Editing an antibody Fv against a bacterial transhydrogenase

The target, from the proton-translocating NAD(P)(+) transhydrogenase of a Gammaproteobacteria bacterium: MQIFFPKEETNEIRATILPEVAKKFIDLGIEVSVETGLGDKVFVSDDLYAQAGAKICNDSNEALSGADIVCKINKPSSNQVALLKKNAIFVSFLDPFNEERTSF

The starting antibody Fv: VH: EVQLVESGGGLVKPGGSLKLSCAASGFTFSDYKSSWVRQSPEKRLEWVAEVASFSGRKYYPDTLTGRFTISRDNAKNTLYLEMTSLRSEDTAMYYCASERGRFYYWGQGTLVTVSA VL: DIVMTQSPSSLAVSVGEKVTMSCRSSQSLYYDELGILLLAWFQQKPGQSPKMLIYWASNRASGVPDRFTGSGSGTDFTLTISSVQAEDLAVYYCKQDLLPYTFGGGTKLEIK

Predicted complex (target, then binder):
Amino acid sequence: MQIFFPKEETNEIRATILPEVAKKFIDLGIEVSVETGLGDKVFVSDDLYAQAGAKICNDSNEALSGADIVCKINKPSSNQVALLKKNAIFVSFLDPFNEERTSF
Amino acid sequence: EVQLVESGGGLVKPGGSLKLSCAASGFTFSDYKSSWVRQSPEKRLEWVAEVASFSGRKYYPDTLTGRFTISRDNAKNTLYLEMTSLRSEDTAMYYCASERGRFYYWGQGTLVTVSA
Amino acid sequence: DIVMTQSPSSLAVSVGEKVTMSCRSSQSLYYDELGILLLAWFQQKPGQSPKMLIYWASNRASGVPDRFTGSGSGTDFTLTISSVQAEDLAVYYCKQDLLPYTFGGGTKLEIK
């Protein structure tokens, strides 16, 4: 299972995942990739994600199209939705009472 | 056509060593995490080892740690399992597997028999 | 380790009958952070390697016929074959997908 965490919009100051949580997923056999700069606004470098075992992705479009699961805080843009493949599941944490799943 | 072809099985005495190979073709091997799963004569399936696609991180069940080593060579599209200190309970059909979400591929298996 | 228990251990049915088999885990397989059920079903026909039928409890793998349906929640999971075919003679295994991975003991389906 491969999960991608794209960078949030410029007005979002939170990060979807921190390196210690990424390490927990990786220890369970879940492969994690994060977009470069995901932790910038919380002062977490790409190197800390890589040390946890995550892949640093420079091409968000490629990562979105190849991921099994994509996790974001905010709802995806129309462009991001268009890049998701038929089998991809999208999870949004903006709705704390429900998680959204999109099968494409 | 997707193929996973295991080789290197055979008859080994207890305490011996064996190295299994798995040749992959027909898919982008480096995008898949790959594993070894064995099936006992009683038909029980047991996960043996896994290597991540991204990090190359290796995982083992506690009972096999220190005896078995998984490795991969993406340039050769090949997965390996090095087994040492073999015991009679390691007798099984050893399958190579590669997975990515909804895709889960198995090889045909290679038989390892550990017998005095 | 998560213990996976399958029942029945074997059953025999006629072509066209509905078959239900169960898999129970010693812990919930609902991974709350991702909202998914980490359970897969595999089919092993005589003399063949296993083949994935169902992933994430209810999703059919590519090329798997519609007669195969996975369902369940938490710790209790079911594989259903709505109208058994002669080619469905196999052992069926469930597997939980968190390290360390564990398999159930299998359910052998025989065709009368």

HC and LC mark the binder's heavy and light chains, each numbered sequentially; residues without a chain label belong to the target. All structures and outcomes here are computed predictions, with no binding measurements behind them.

The site spanned the target's N-terminus, the helix carrying Phe25 to Leu28, and the strand around Glu31. At the start, the HC loops supplied most of the hydrogen bonds, while the LC loops covered a largely hydrophobic patch including Met1, Phe25, Leu28, Ile69 and Ile89.

The first step, HC Ser55→Thr, changed a CDR-H2 serine that grazed Gly53. The modeled complex suggested essentially unchanged binding. Threonine packed against Gly53, but HC Arg57 stopped packing on Ile26, perhaps an even trade. The starting design was retained.

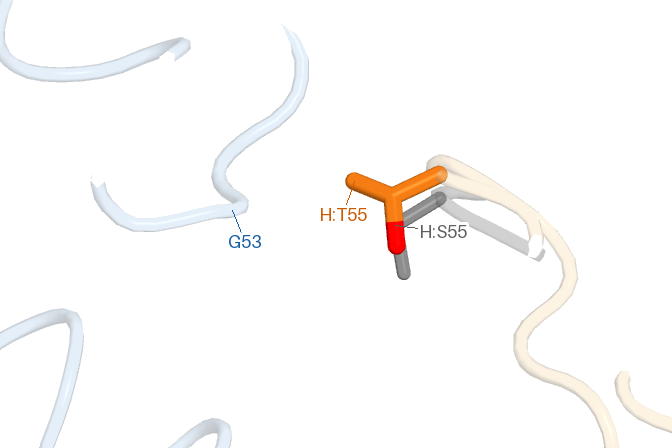
HC Ser55→Thr beside Gly53, with the old side chain gray, the new one orange and target residues blue. Dashes in these pictures mark polar contacts in a single prediction; only those that persist from model to model count as bonds in the text.

LC Tyr101→Lys replaced a CDR-L3 tyrosine in slight contact with Gly29. Were the binder to take this edit, the predicted result would be weaker binding. No reliable pose emerged, so the cause is uncertain, though the ring may have supported the neighboring loops. Tyrosine stayed.

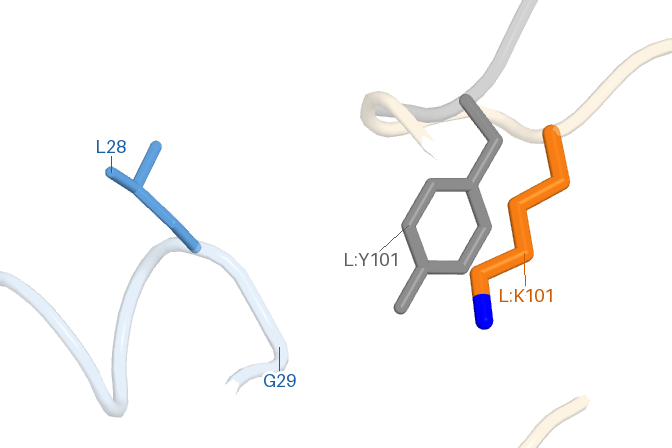
LC Tyr101→Lys near Leu28 and Gly29.

HC Arg102→Leu changed a CDR-H3 arginine that only brushed Asn87. The predicted interface was better than that of the starting design. Leucine packed against Asp68 and HC Lys33 gained a backbone hydrogen bond to Glu31, although contacts with Gln2 and Met1 were lost elsewhere. A compact nonpolar side chain may have settled here more readily than a long, charged one. This became the best design so far.

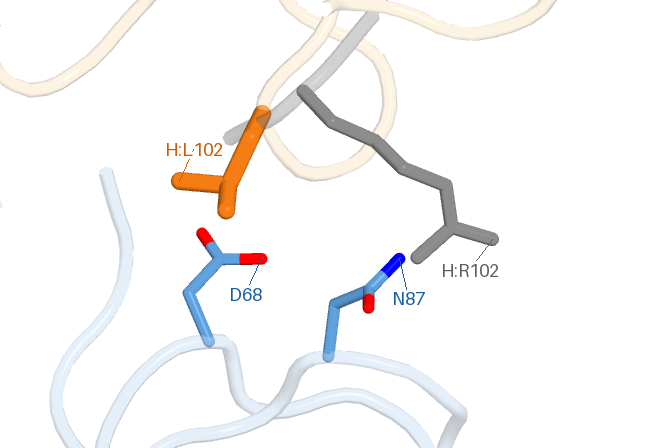
HC Arg102→Leu with Asp68 and Asn87.

HC Leu102→Val then shortened the side chain resting on Asp68. Its computed effect on binding was unfavorable. Valine hardly reached Asp68, and the other contacts that had shifted with leucine reverted. The position probably needed leucine's reach as well as its nonpolar character, and leucine was kept.

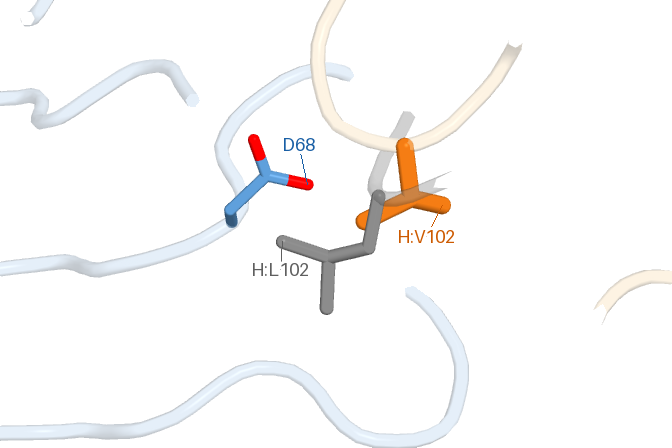
HC Leu102→Val next to Asp68.

The next step was HC Glu99→Gln + LC Ile36→Leu. The glutamate, in CDR-H3, hydrogen-bonded to the Met1 backbone, and the isoleucine, in CDR-L1, packed on Met1. The model suggested looser binding than for the best design so far. Glutamine lost the hydrogen bond, and leucine only skimmed Met1, Ile69 and Ile89. A weaker hold on Met1 was a plausible cause, but the two edits could not be judged separately. Neither was kept.

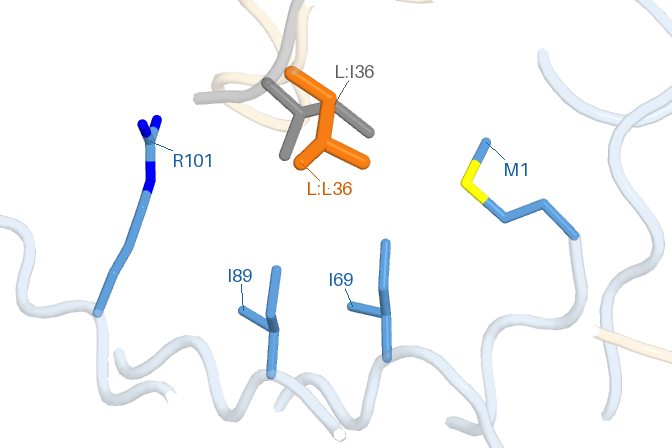
LC Ile36→Leu among Met1, Ile69, Ile89 and Arg101.

LC Trp56→Val replaced the CDR-L2 ring lying across Met1, Ile69 and Ile89. With this edit, the binder would be expected to lose affinity. Valine held on to Ile89 alone, probably being too small to cover a patch that the broad indole spanned. Tryptophan remained.

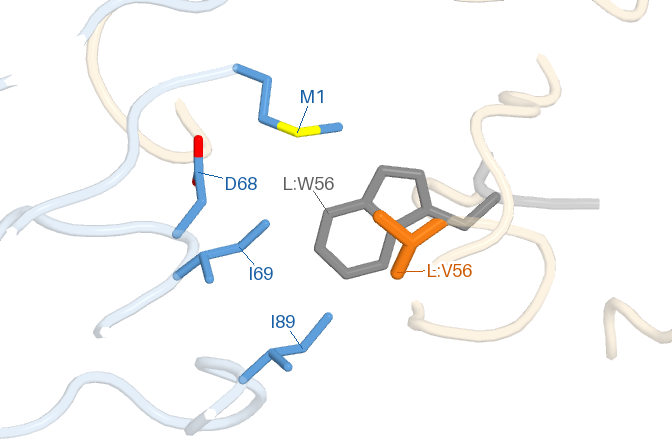
LC Trp56→Val with Met1, Asp68, Ile69 and Ile89.

HC Phe54→Lys changed a CDR-H2 ring that packed on Lys55. The modeled interface was far worse than that of the best design so far. The new lysine still touched Lys55 but brought two positive charges together, and HC Ser55 lost its packing on Gly53. Repulsion and the missing aromatic surface probably both mattered. The edit was dropped.

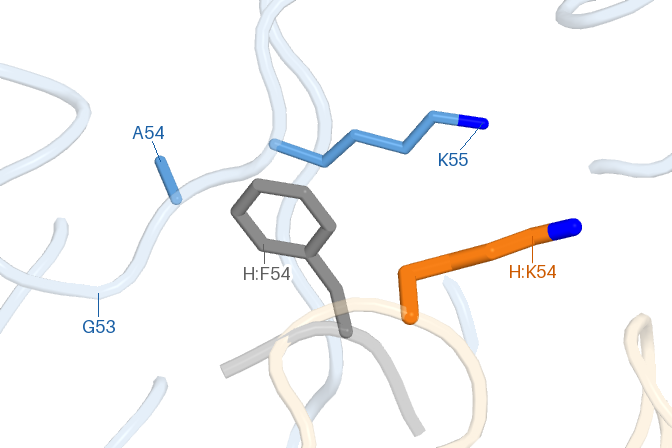
HC Phe54→Lys near Gly53, Ala54 and Lys55.

HC Glu50→Leu altered a CDR-H2 glutamate at the fringe of Gly29. The predicted effect on binding was strongly unfavorable. Leucine made no lasting target contact, and HC Glu99 lost its hydrogen bond to Met1. So slight a direct contact hardly explained the drop; the glutamate may have helped organize the binder's loops. It was left in place.

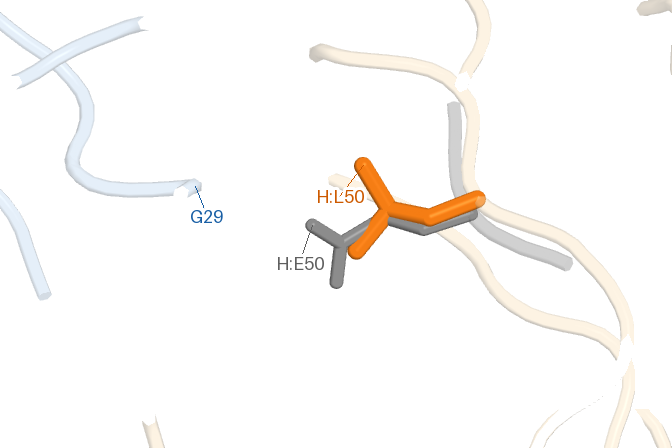
HC Glu50→Leu near Gly29.

LC Tyr31→Leu replaced a CDR-L1 ring packed against Phe25, Leu28 and Ile30. The modeled complex suggested about the same binding. Leucine retained only the Phe25 contact, so modest hydrophobic cover seemed sufficient here. The best design so far kept its tyrosine.

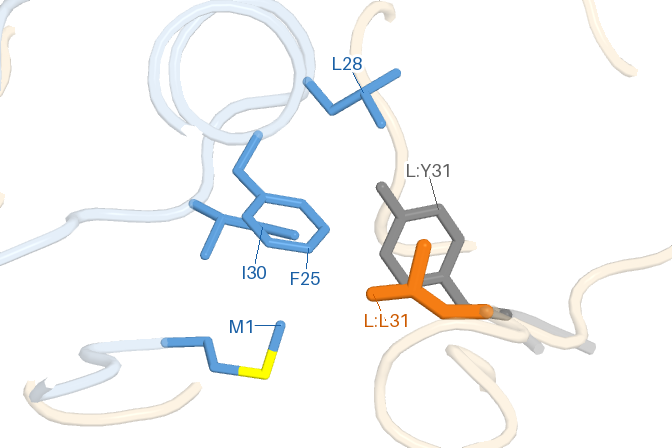
LC Tyr31→Leu with Met1, Phe25, Leu28 and Ile30.

HC Gly101→Ser added a side chain where CDR-H3 passed lightly over Asp68 and Lys85. Given this edit, the binder was predicted to bind much more tightly. Serine hydrogen-bonded to the backbone of Gly66. Its small hydroxyl probably suited this polar edge, and replacing glycine may also have steadied the loop. The HC Lys33 backbone bond to Glu31 disappeared, as it had in several weaker designs, making it a poor guide to outcome. Serine was carried forward.

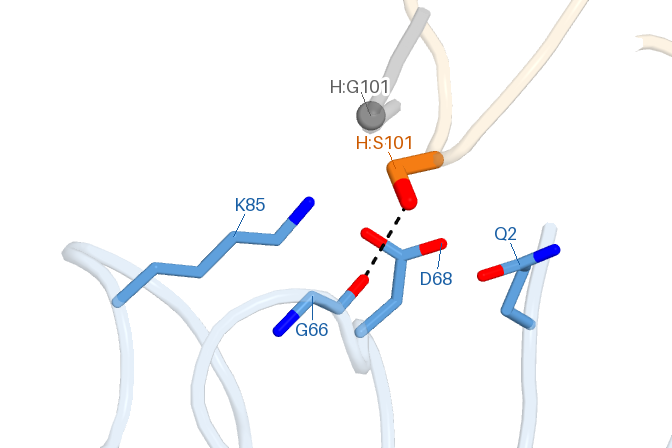
HC Gly101→Ser with Gln2, Gly66, Asp68 and Lys85.

HC Ser53→Ala + HC Arg100→Lys came next. The CDR-H2 serine bonded to Glu31 through both backbone and side chain, while the CDR-H3 arginine grazed Gln2. The computed interface improved on the best design so far. Alanine kept only the backbone bond, and lysine had no persistent target contact. However, HC Asp31 gained a backbone hydrogen bond to Gln2, and HC Tyr32 and HC Phe54 packed against that same residue, while HC Ser101 let go of Gly66. A closer fit around Gln2 may explain the gain, though neither edit could be credited alone. Both were adopted.

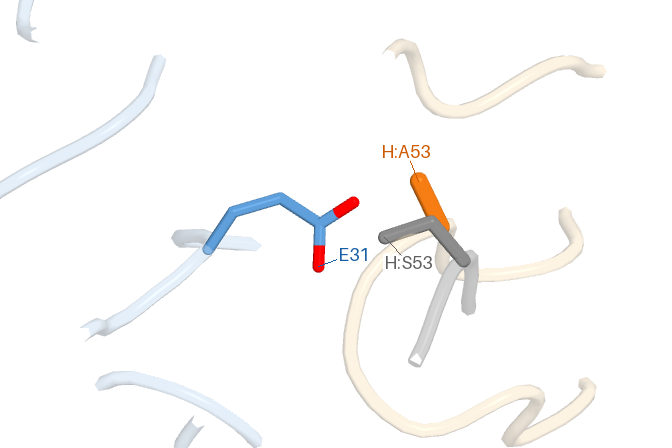
HC Ser53→Ala beside Glu31.

HC Tyr32→Phe removed the hydroxyl from a CDR-H1 ring resting on Gln2. Its predicted effect on binding was negligible. Phenylalanine packed on Gln2 too, suggesting that the ring supplied the contact. Tyrosine was retained.

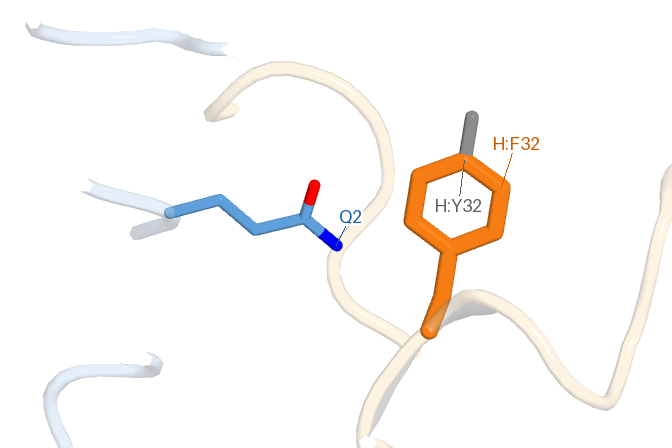
HC Tyr32→Phe against Gln2.

In HC Phe54→Asp + LC Leu99→Tyr, both original residues were closely engaged. The phenylalanine covered Gln2, Glu31, Val32, Ser33 and Lys55, with a backbone bond to Glu31; the CDR-L3 leucine packed on Leu28 and Gly29, with a backbone bond to Leu28. The model suggested far weaker binding, and no trustworthy pose was found. Aspartate would remove the ring and put negative charge near Glu31, while tyrosine might crowd the helix end. Either could have been responsible, and both were discarded.

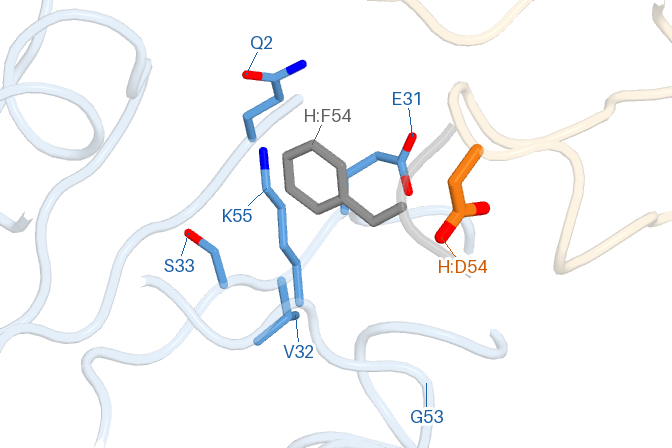
HC Phe54→Asp, laid onto the earlier design's pose, with Gln2, Glu31, Val32, Ser33, Gly53 and Lys55.

LC Leu38→Tyr enlarged a CDR-L1 residue that scarcely met Met1. Were the binder to carry it, little change in binding would be expected. Tyrosine packed on Met1 and Ile30, and nearby LC residues found new partners, but LC Leu34 left Ile3 and HC Tyr32 left Gln2. Gains and losses apparently balanced, and leucine stayed.

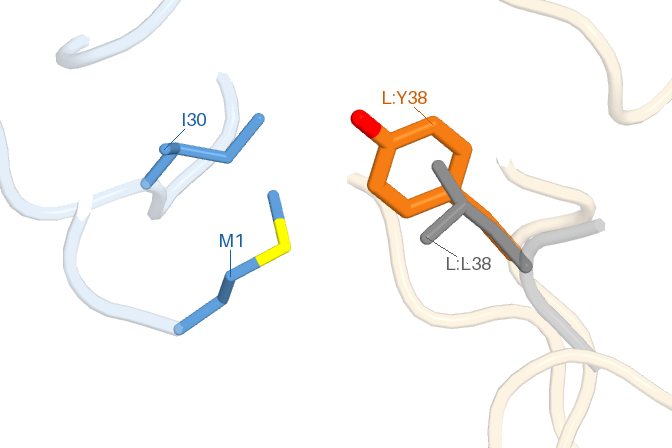
LC Leu38→Tyr with Met1 and Ile30.

HC Phe54→Tyr added a hydroxyl to the ring covering Gln2, Glu31 to Ser33 and Lys55. The predicted interface was about equal to that of the best design so far. Tyrosine preserved those contacts and added a hydrogen bond to Gln2, which perhaps only repaid the cost of displacing water. Phenylalanine was kept.

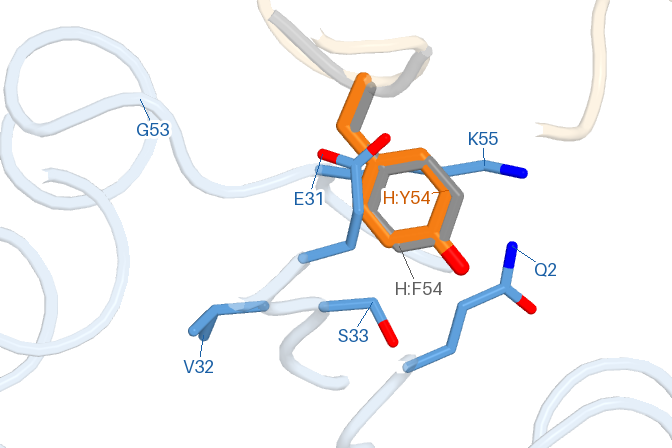
HC Phe54→Tyr with Gln2, Glu31, Val32, Ser33, Gly53 and Lys55.

The best design overall carried HC Ser53→Ala + HC Arg100→Lys + HC Gly101→Ser + HC Arg102→Leu: VH: EVQLVESGGGLVKPGGSLKLSCAASGFTFSDYKSSWVRQSPEKRLEWVAEVAAFSGRKYYPDTLTGRFTISRDNAKNTLYLEMTSLRSEDTAMYYCASEKSLFYYWGQGTLVTVSA VL: DIVMTQSPSSLAVSVGEKVTMSCRSSQSLYYDELGILLLAWFQQKPGQSPKMLIYWASNRASGVPDRFTGSGSGTDFTLTISSVQAEDLAVYYCKQDLLPYTFGGGTKLEIK

It was predicted to bind far better than the starting design, with a confidently modeled interface. In that complex, HC Ser101 hydrogen-bonded to Lys85, and HC Leu102 packed on both Met1 and Asp68.

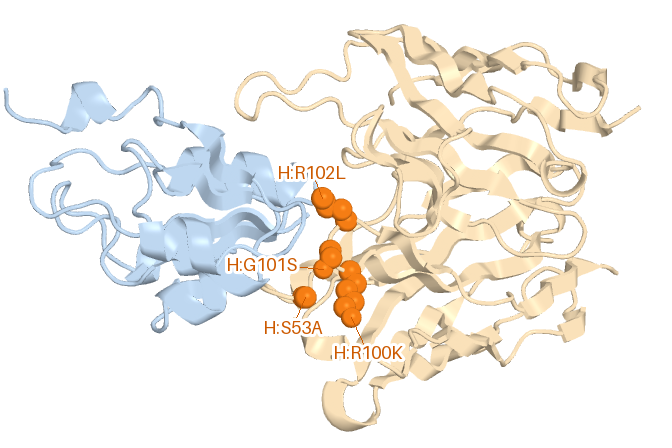
The final complex, with the target pale blue, the binder pale orange and side chains that differ from the start as orange spheres.

For this target, the predictions favor an aromatic ring at HC 54 over the Glu31 strand, tryptophan at LC 56 across Met1, Ile69 and Ile89, and a small hydroxyl at HC 101 followed by leucine at HC 102 near Lys85 and Asp68. Alanine at HC 53 and lysine at HC 100 are supported as a pair. The predictions also favor keeping HC Glu99 and LC Ile36 at Met1, and LC Leu99 at Leu28, though these were changed only in combinations. HC 32, HC 55, LC 31 and LC 38 each tolerated the substitution tried. The changes to avoid are charge in place of the HC 54 ring, shrinking LC 56 or HC 102, and assuming that lightly contacting residues such as HC Glu50 and LC Tyr101 are free to replace.